# Mutating a minibinder against a Treponema parvum repressor

The target was a metal-sensing transcriptional repressor from Treponema parvum.

Target sequence: MNCCAEPQRTVIEASGKKKTVRSEKTKKLLVSRLNRIAGQISGISRMIEKDSYCVDILIQTSAVQSALKSFSHEIIDRHVRSCVAESVRSGDDSAVDELINTMYKFIK

Starting binder: GPSAKQLLRVAARIIRKVAKYASPKTRKKLMKALRITKKLIKKTPEDEDELADLAYDIMVDAFDIVMNFNQ

Modelled complex:
């Protein structure tokens, strides 16, 4: 069994706003990935300042896009696992139905 | 915990529901994923746990397809 994701849960604040509660380890992992991506973007800014060849800039831009896609994939993976686990535990499809409704927001 | 077969059934339900509203191009990718998922359901024993991560990966891939991450 290849289990790498830590448990997370969705909570609803008094305002009705949803939040995801994550362990400190998970927060540090996710923030570290974003800090690396921020450094890559700053690197592109410096390439512009130094008149770097446009193709070299595009290659770095593509790398940033891939890094953001990978980050989004990690966010999605953790959320899917949380929703399905909750639905199975409760015997109630509401968490999976909410996941489906979230996916509708992204359909073109 | 849920069996891999149970999780695959959840994956199939998610894909089927979101494909209804997808553009033709996105729906084609989702229907391919659904065919593969249905085949896996037939081949997977009820007490199988080894394929649980595959079922989750299918669900996440469906989400990625909807978000056009592979385009």
């Amino acid at each position: 069994m290849n289990c790498c994701a830590e448990p997370q849960r969705t909570v609803i604040e008094a305002s009705g706003k949803k939040k995801t509660v994550r362990s400190e380890k998970t927060k540090k992992l996710l923030v570290s990935r974003l800090n690396r991506i921020a450094g890559q973007i700053s690197g592109i800014s410096r390439m512009i300042e130094k008149d770097s060849y446009c193709v070299d800039i595009l290659i770095q831009t593509s790398a940033v896009q891939s890094a953001l896609k990978s980050f989004s994939h990690e966010i999605i993976d953790r959320h899917v696992r949380s929703c399905v686990a909750e639905s199975v535990r409760s015997g109630d499809d509401s968490a999976v139905d909410e996941l489906i409704n979230t996916m509708y927001k992204f359909i073109k | 915990g849920p069996s891999a077969k149970q999780l695959l059934r959840v994956a199939a339900r998610i894909i089927r529901k979101v494909a209804k509203y997808a553009s033709p191009k996105t729906r084609k990718k989702l229907m391919k994923a659904l065919r593969i998922t249905k085949k896996l359901i037939k081949k997977t024993p009820e007490d199988e746990d080894e394929l649980a991560d595959l079922a989750y990966d299918i669900m996440v891939d469906a989400f990625d397809i909807v978000m056009n991450f592979n385009q």

All structures and binding outcomes here were computed, not measured.

## Variant 1

I14→M, N68→A and F69→Y, against the starting design: predicted to bind worse. The variant could not be placed reliably on the target. In the binder's first helix, I14 had lain against target V96, I100 and M103, while loop residue N68 had grazed target K108 and F69 had met target K69 and S72. The cause stayed unresolved, and the start remained the running best.

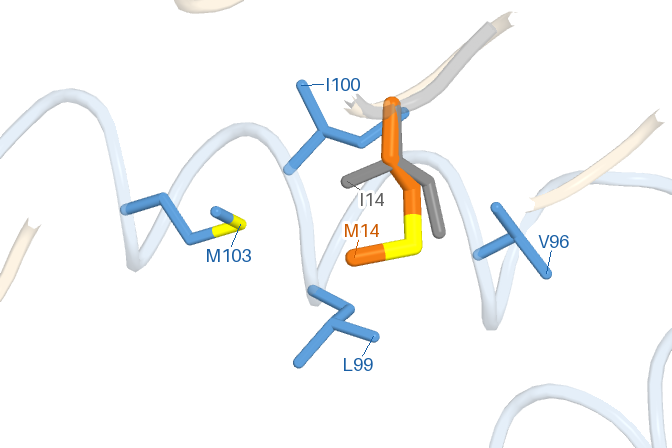
I14→M beside target V96, L99, I100 and M103, with the old side chain gray, the new one orange and target residues blue. Only one of the repeated predictions is pictured each time, with dashes for its possible hydrogen bonds; some don't hold up in repeat predictions, and the text doesn't count them.

## Variant 2

Next came Y21→K, P45→V and F69→Y, and the predicted call was stronger binding. Binder K21 still rested against target Y104, and loop position 45 had no lasting contact before or after. Binder Y69 kept the backbone hydrogen bond to target K69, added packing against it, and hydrogen-bonded to target S72. A ring with a hydroxyl may suit this polar patch, though F69→Y had also been in variant 1. All three mutations entered the running best.

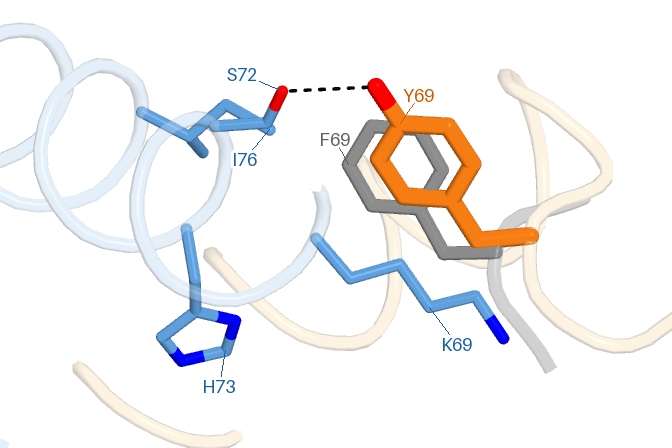
F69→Y beside target K69, S72, H73 and I76.

## Variant 3

I14→W, D64→N and V66→M gave a large predicted regression from the running best, with no dependable binding arrangement. In the binder's third helix, D64 had hydrogen-bonded to target H73, and V66 had nestled against target M103, F106 and I107. Larger side chains at 14 and 66 may have crowded the hydrophobic surface. The variant was dropped.

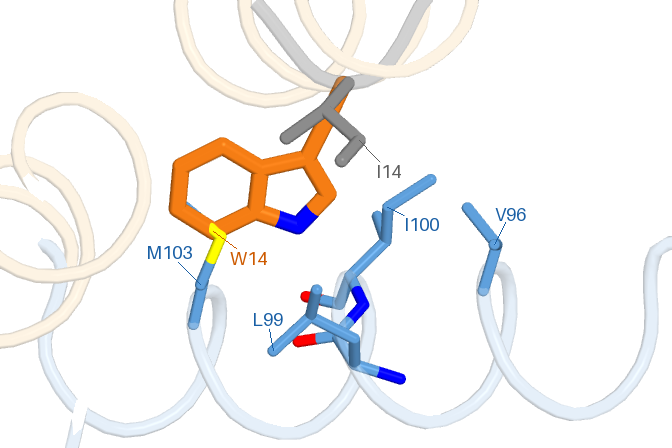
I14→W, with the variant laid onto the earlier design's pose, near target V96, L99, I100 and M103.

## Variant 4

The R13→Y, V18→M and F63→I variant was expected to bind far less tightly than the running best. Its position on the target was uncertain. Binder R13 had formed salt bridges with target D93 and D97, V18 had touched target M103 and I107, and F63 had spanned target I76, L99, T102, M103 and F106. Losing either the charge or the broad ring could have been costly. Nothing was kept.

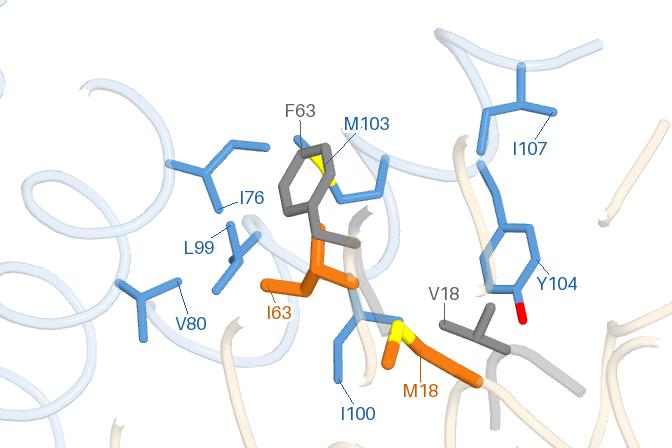
F63→I and V18→M among target I76, L99, M103, Y104 and I107.

## Variant 5

Y56→L with D64→M, against the running best: predicted to be far better. In the third helix, L56 covered target R81 and V84, as the tyrosine had. Binder M64 traded a hydrogen bond to target H73 for packing against target K69, H73 and I76, plausibly extending the hydrophobic face and sparing a carboxylate from burial.

Elsewhere, binder V18 reached target Y104 and binder D57 paired with target R81, while binder R13 stopped packing against target D93. Both mutations were carried forward, with the credit undivided.

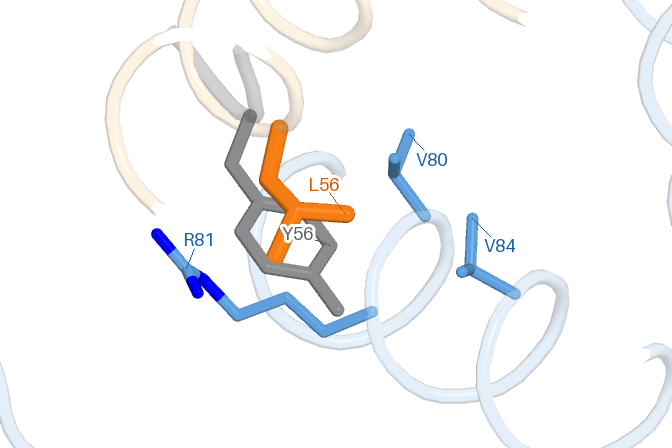
Y56→L beside target V80, R81 and V84.

## Variant 6

For D53→W with F63→L, the prediction was sharply reduced binding. Binder W53 gave up the salt bridge to target R81 and lay against the target's N-terminal M1, N2 and C3. Binder L63 held target I76 and M103 but lost L99, T102 and F106, suggesting that leucine was too small for the site. The running best stood.

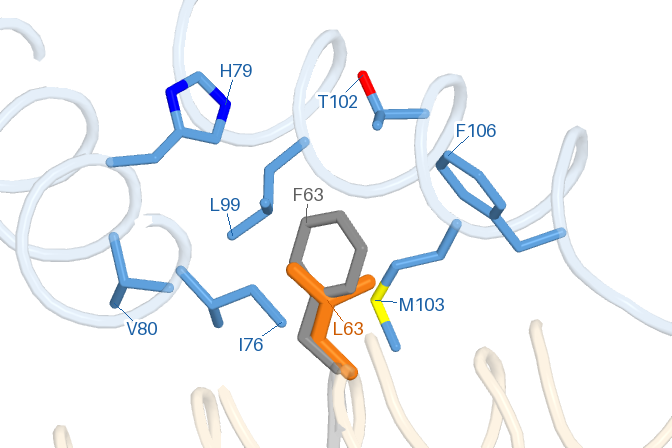
F63→L among target I76, L99, T102, M103 and F106.

## Variant 7

T44→P, D53→E, D57→Q and N70→D made a predicted improvement on the running best. Binder E53 preserved the salt bridge to target R81. Binder D57 had also paired with R81 but sat close to the negative target D77. Neutral Q57 engaged neither, so relief of repulsion was one possible explanation.

In the binder's loops, P44 and D70 had no persistent target contacts, and Y69 lost its hydrogen bonds to target K69 and S72, which thus seemed dispensable. All four mutations joined the running best.

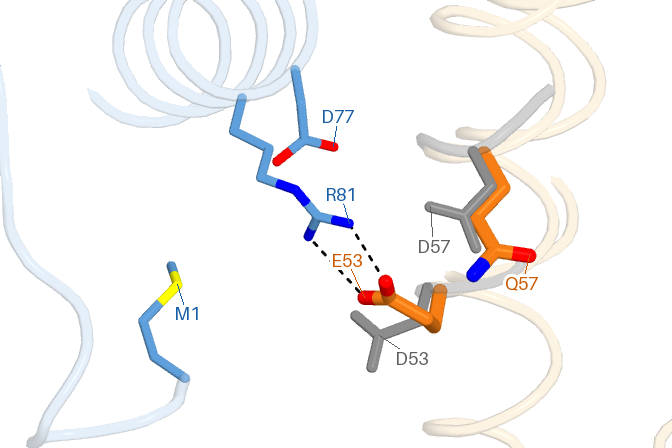
D53→E and D57→Q near target M1, D77 and R81.

## Variant 8

With V66→A and Y69→W, the binder was expected to hold the target less tightly than the running best. Binder W69 met target K69 and S72 much as tyrosine had. Binder A66 gained a backbone hydrogen bond with target K108 but lost valine's contacts with target M103, F106 and I107, probably a poor exchange. Binder A22 reached target I107, and V18 left target Y104. Neither mutation was retained.

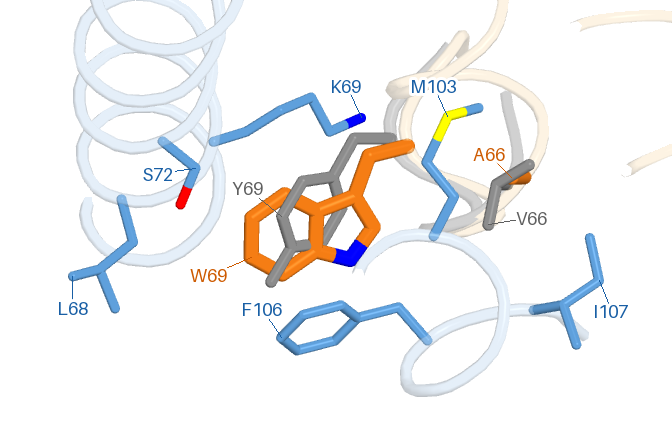
V66→A and Y69→W near target K69, S72, M103, F106 and I107.

## Variant 9

R13→E plus V66→H, against the running best: far worse in the prediction. No trustworthy complex emerged. Glutamate reversed the charge that had paired with target D97, and histidine put a polar ring where valine had faced hydrophobic target M103, F106 and I107. Either could explain the decline, and both were discarded.

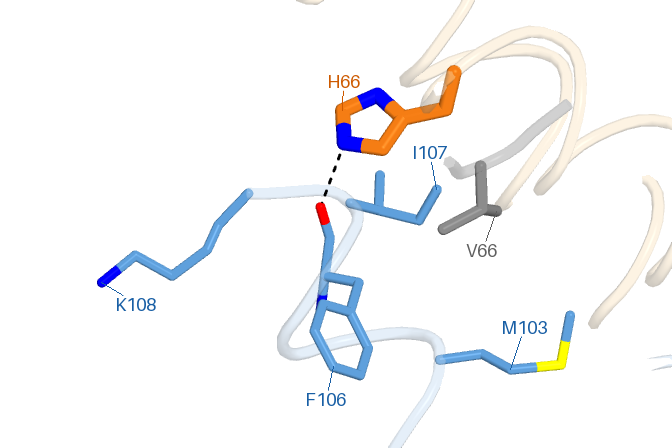
V66→H beside target M103, F106, I107 and K108.

## Variant 10

I14→M and F63→L were tried together, and predicted binding fell steeply. Binder M14 kept target I100 and M103 while exchanging V96 for L99, and binder V60 picked up target I76. As in variant 6, binder L63 failed to reach target L99, T102 and F106. The repeat strengthened the case for a full ring, although F63→L was never tested alone. The running best was unchanged.

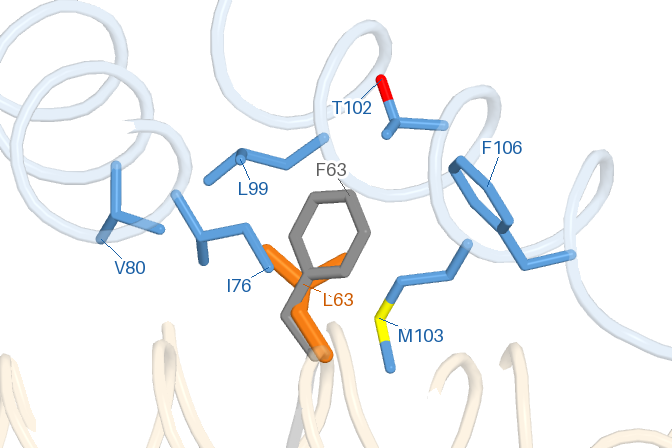
F63→L surrounded by target I76, V80, L99, T102, M103 and F106.

## Variant 11

V18→L, E53→D, Q57→D and Y69→D amounted to a large predicted step back. In the first helix, L18 kept target Y104 but lost M103. Binder I14 also lost target M103, and F63 gained target V80 while leaving T102 and F106, so the longer leucine may have disturbed the core.

Binder D53 and D57 both paired with target R81, and D53 also met target M1 and N2, but D57 again sat near the like charge of target D77. Binder D69 lost the ring's contacts. None of the mutations was adopted.

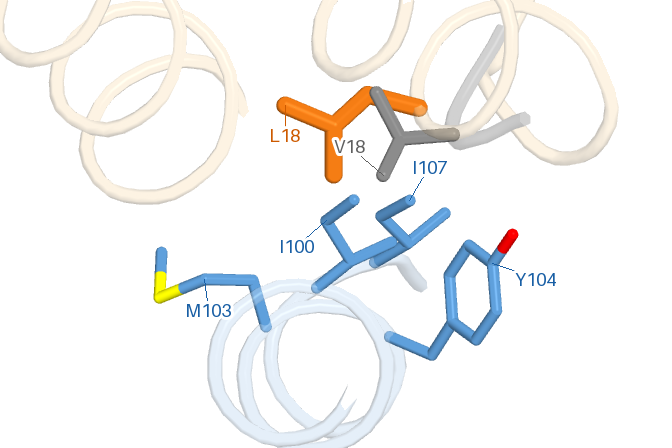
V18→L beside target I100, M103, Y104 and I107.

## Variant 12

The P2→R and A22→M variant was expected to bind more weakly than the running best. Near the binder's N-terminus, R2 touched target V88 as proline had. Loop residue M22 settled against target I107, which alanine had only brushed. Binder K21 also reached I107 while V66 lost it, and binder M64 picked up target I76. These mixed changes did not clearly explain the result, and the variant was set aside.

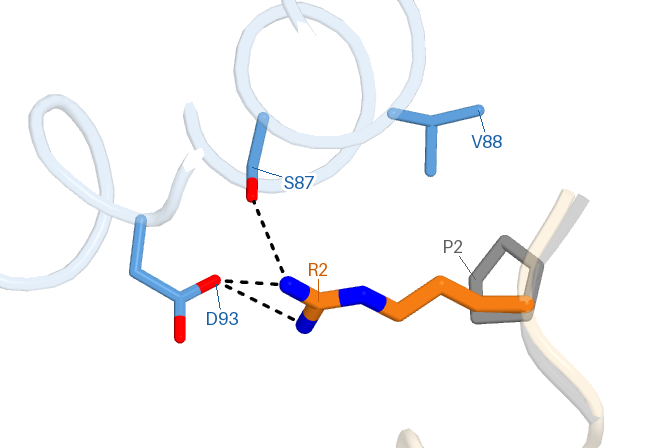
P2→R near target S87, V88 and D93.

## Variant 13

R13→K and V18→L, against the running best: predicted to be much worse. The binder shifted on the target. Its K13 paired with target D93 instead of D97, and L18 left target M103 for I100 while staying with Y104.

Binder K17 gained salt bridges to target D93 and D97, and K21 a hydrogen bond to target N101. However, binder V10 lost target V96, and I14 lost target I100 and M103. The new polar contacts apparently could not replace that hydrophobic fit. Both mutations were rejected.

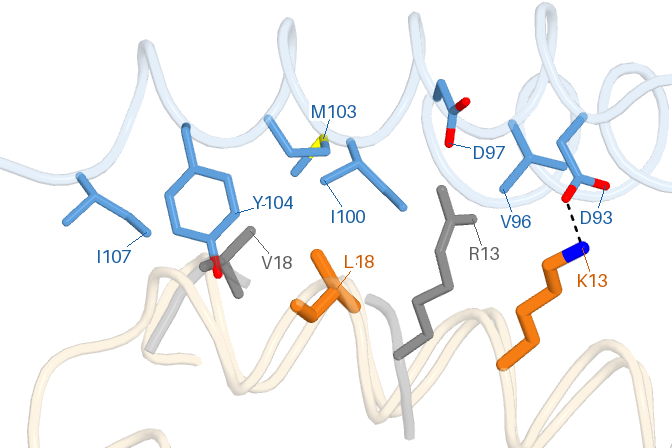
V18→L and R13→K near target D93, D97, I100, M103 and Y104.

## Variant 14

For G1→F, E53→D, L56→E and M64→F, the predicted call was a large loss of binding. The model found no convincing placement. Binder G1 had only skimmed target V88, and E53 had paired with target R81. Glutamate at 56 put charge where leucine had covered target R81 and V84, while phenylalanine at 64 replaced a flexible chain beside target H73 with a rigid ring. Their effects could not be separated, and none was kept.

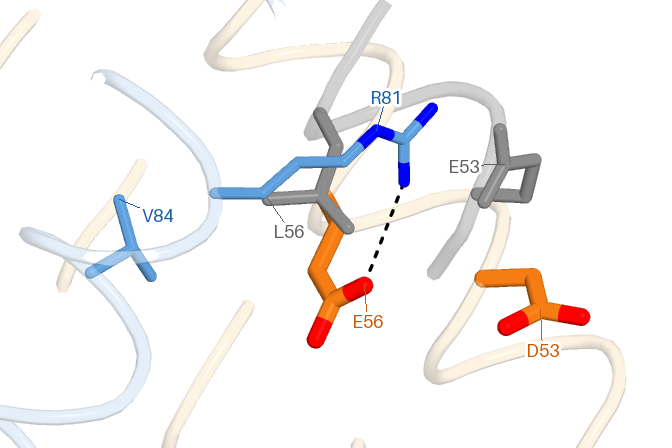
L56→E and E53→D beside target R81 and V84.

## Variant 15

V10→S with L56→F was a predicted regression from the running best. In the first helix, small, polar S10 lost valine's contact with target V96. Binder F56 still lay against target R81 and V84. The missing hydrophobic contact was the visible cost, though a ring at 56 may also have fitted less well. The running best stayed.

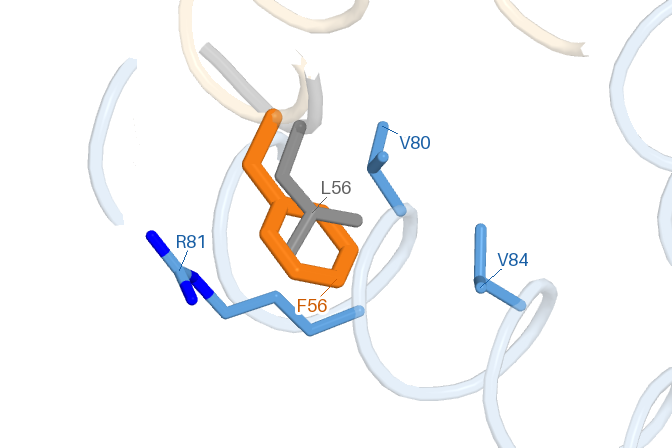
L56→F beside target V80, R81 and V84.

## Variant 16

The I14→V, K21→E, E53→K and L56→M variant was expected to bind less tightly than the running best. The shorter binder V14 kept target I100 and M103 but missed V96. Binder K53, now sharing the charge of target R81, lost that salt bridge. Binder E21 and M56 kept their predecessors' partners, while M59 lost target V80. Several losses may have added up, and the variant was dropped.

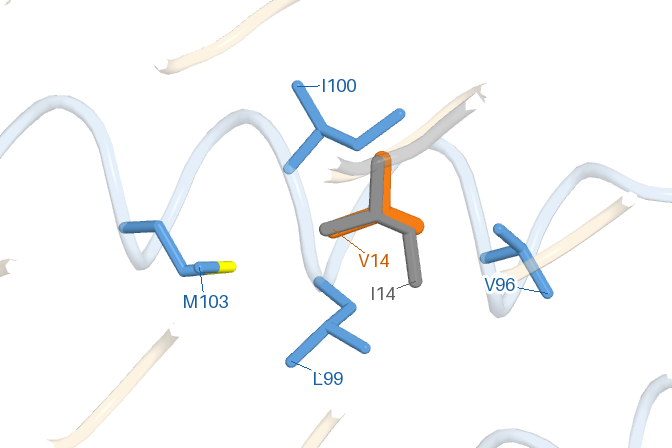
I14→V beside target V96, L99, I100 and M103.

## Variant 17

F63→Y with M67→N, against the running best: far worse by prediction. Binder Y63 kept target I76, L99, M103 and F106 and hydrogen-bonded to T102. One helical turn along, N67 kept target F106 but lost I76, which binder M64 picked up. Two added polar groups in a largely hydrophobic site may have cost more to bury than the hydrogen bond returned. Neither mutation went forward.

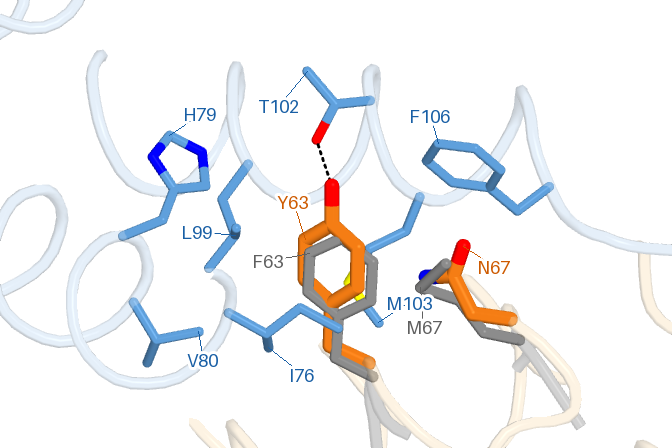
F63→Y and M67→N near target I76, L99, T102, M103 and F106.

## Variant 18

I14→V, K17→N, K21→M and F63→Y were predicted to reduce binding. Binder N17 still touched target I100, and M21 added target I107 to Y104. Binder Y63 again hydrogen-bonded to target T102, while V14 again missed target V96 and M59 lost target V80. The gains seemed insufficient to offset the thinner packing, and the running best was retained.

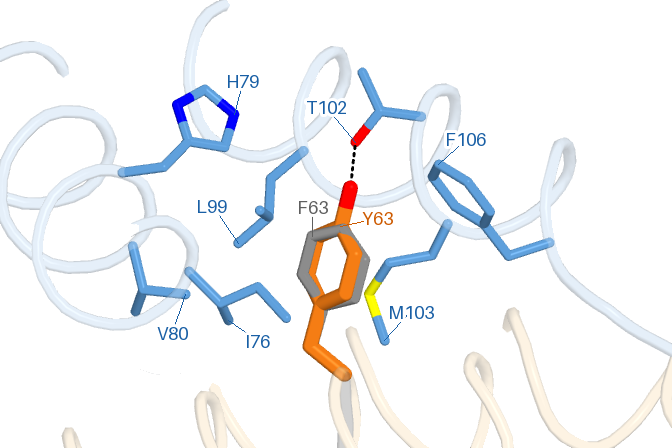
F63→Y among target I76, V80, L99, T102, M103 and F106.

## The best design and what the predictions favored

Variant 7 was the best overall, with a confidently modelled interface and predicted binding far better than the start. It carried Y21→K, T44→P, P45→V, D53→E, Y56→L, D57→Q, D64→M, F69→Y and N70→D.

Final binder: GPSAKQLLRVAARIIRKVAKKASPKTRKKLMKALRITKKLIKKPVEDEDELAELALQIMVDAFMIVMNYDQ

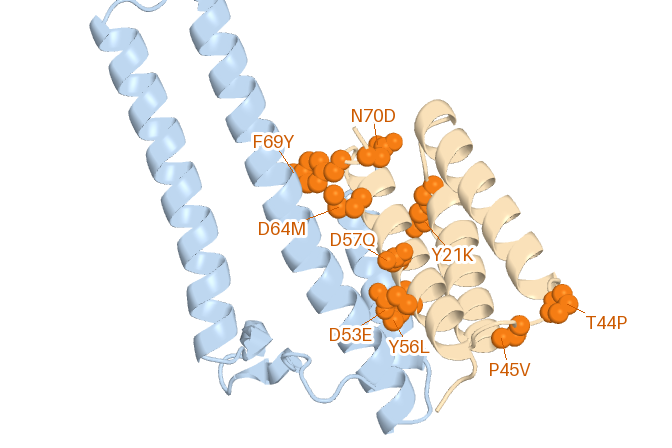
The whole final complex, with the target pale blue, the binder pale orange and side chains that differ from the start as orange spheres.

Because mutations always came in groups, preferences at single positions remained inferences. The predictions favored a closely fitted hydrophobic face on the binder's first and third helices. At its center, phenylalanine at 63 spanned target I76, L99, T102, M103 and F106. Binder V10, I14 and V18 covered target V96, I100, M103 and Y104, while V66 and M67 met the patch around target F106. Every variant that replaced one of these residues fared worse.

Along the third helix, the predictions favored nonaromatic, hydrophobic side chains: L56, M59 and V60 around target V80 and V84, and M64 against target H73. At the edges, they favored binder R13 opposite target D97, E53 opposite target R81, neutral Q57 in place of an acid near target D77, and Y69 against target K69 and S72.

The changes to avoid were resizing the core side chains, adding polar groups to the hydrophobic face, reversing the paired charges, and trading hydrophobic packing for extra hydrogen bonds or salt bridges.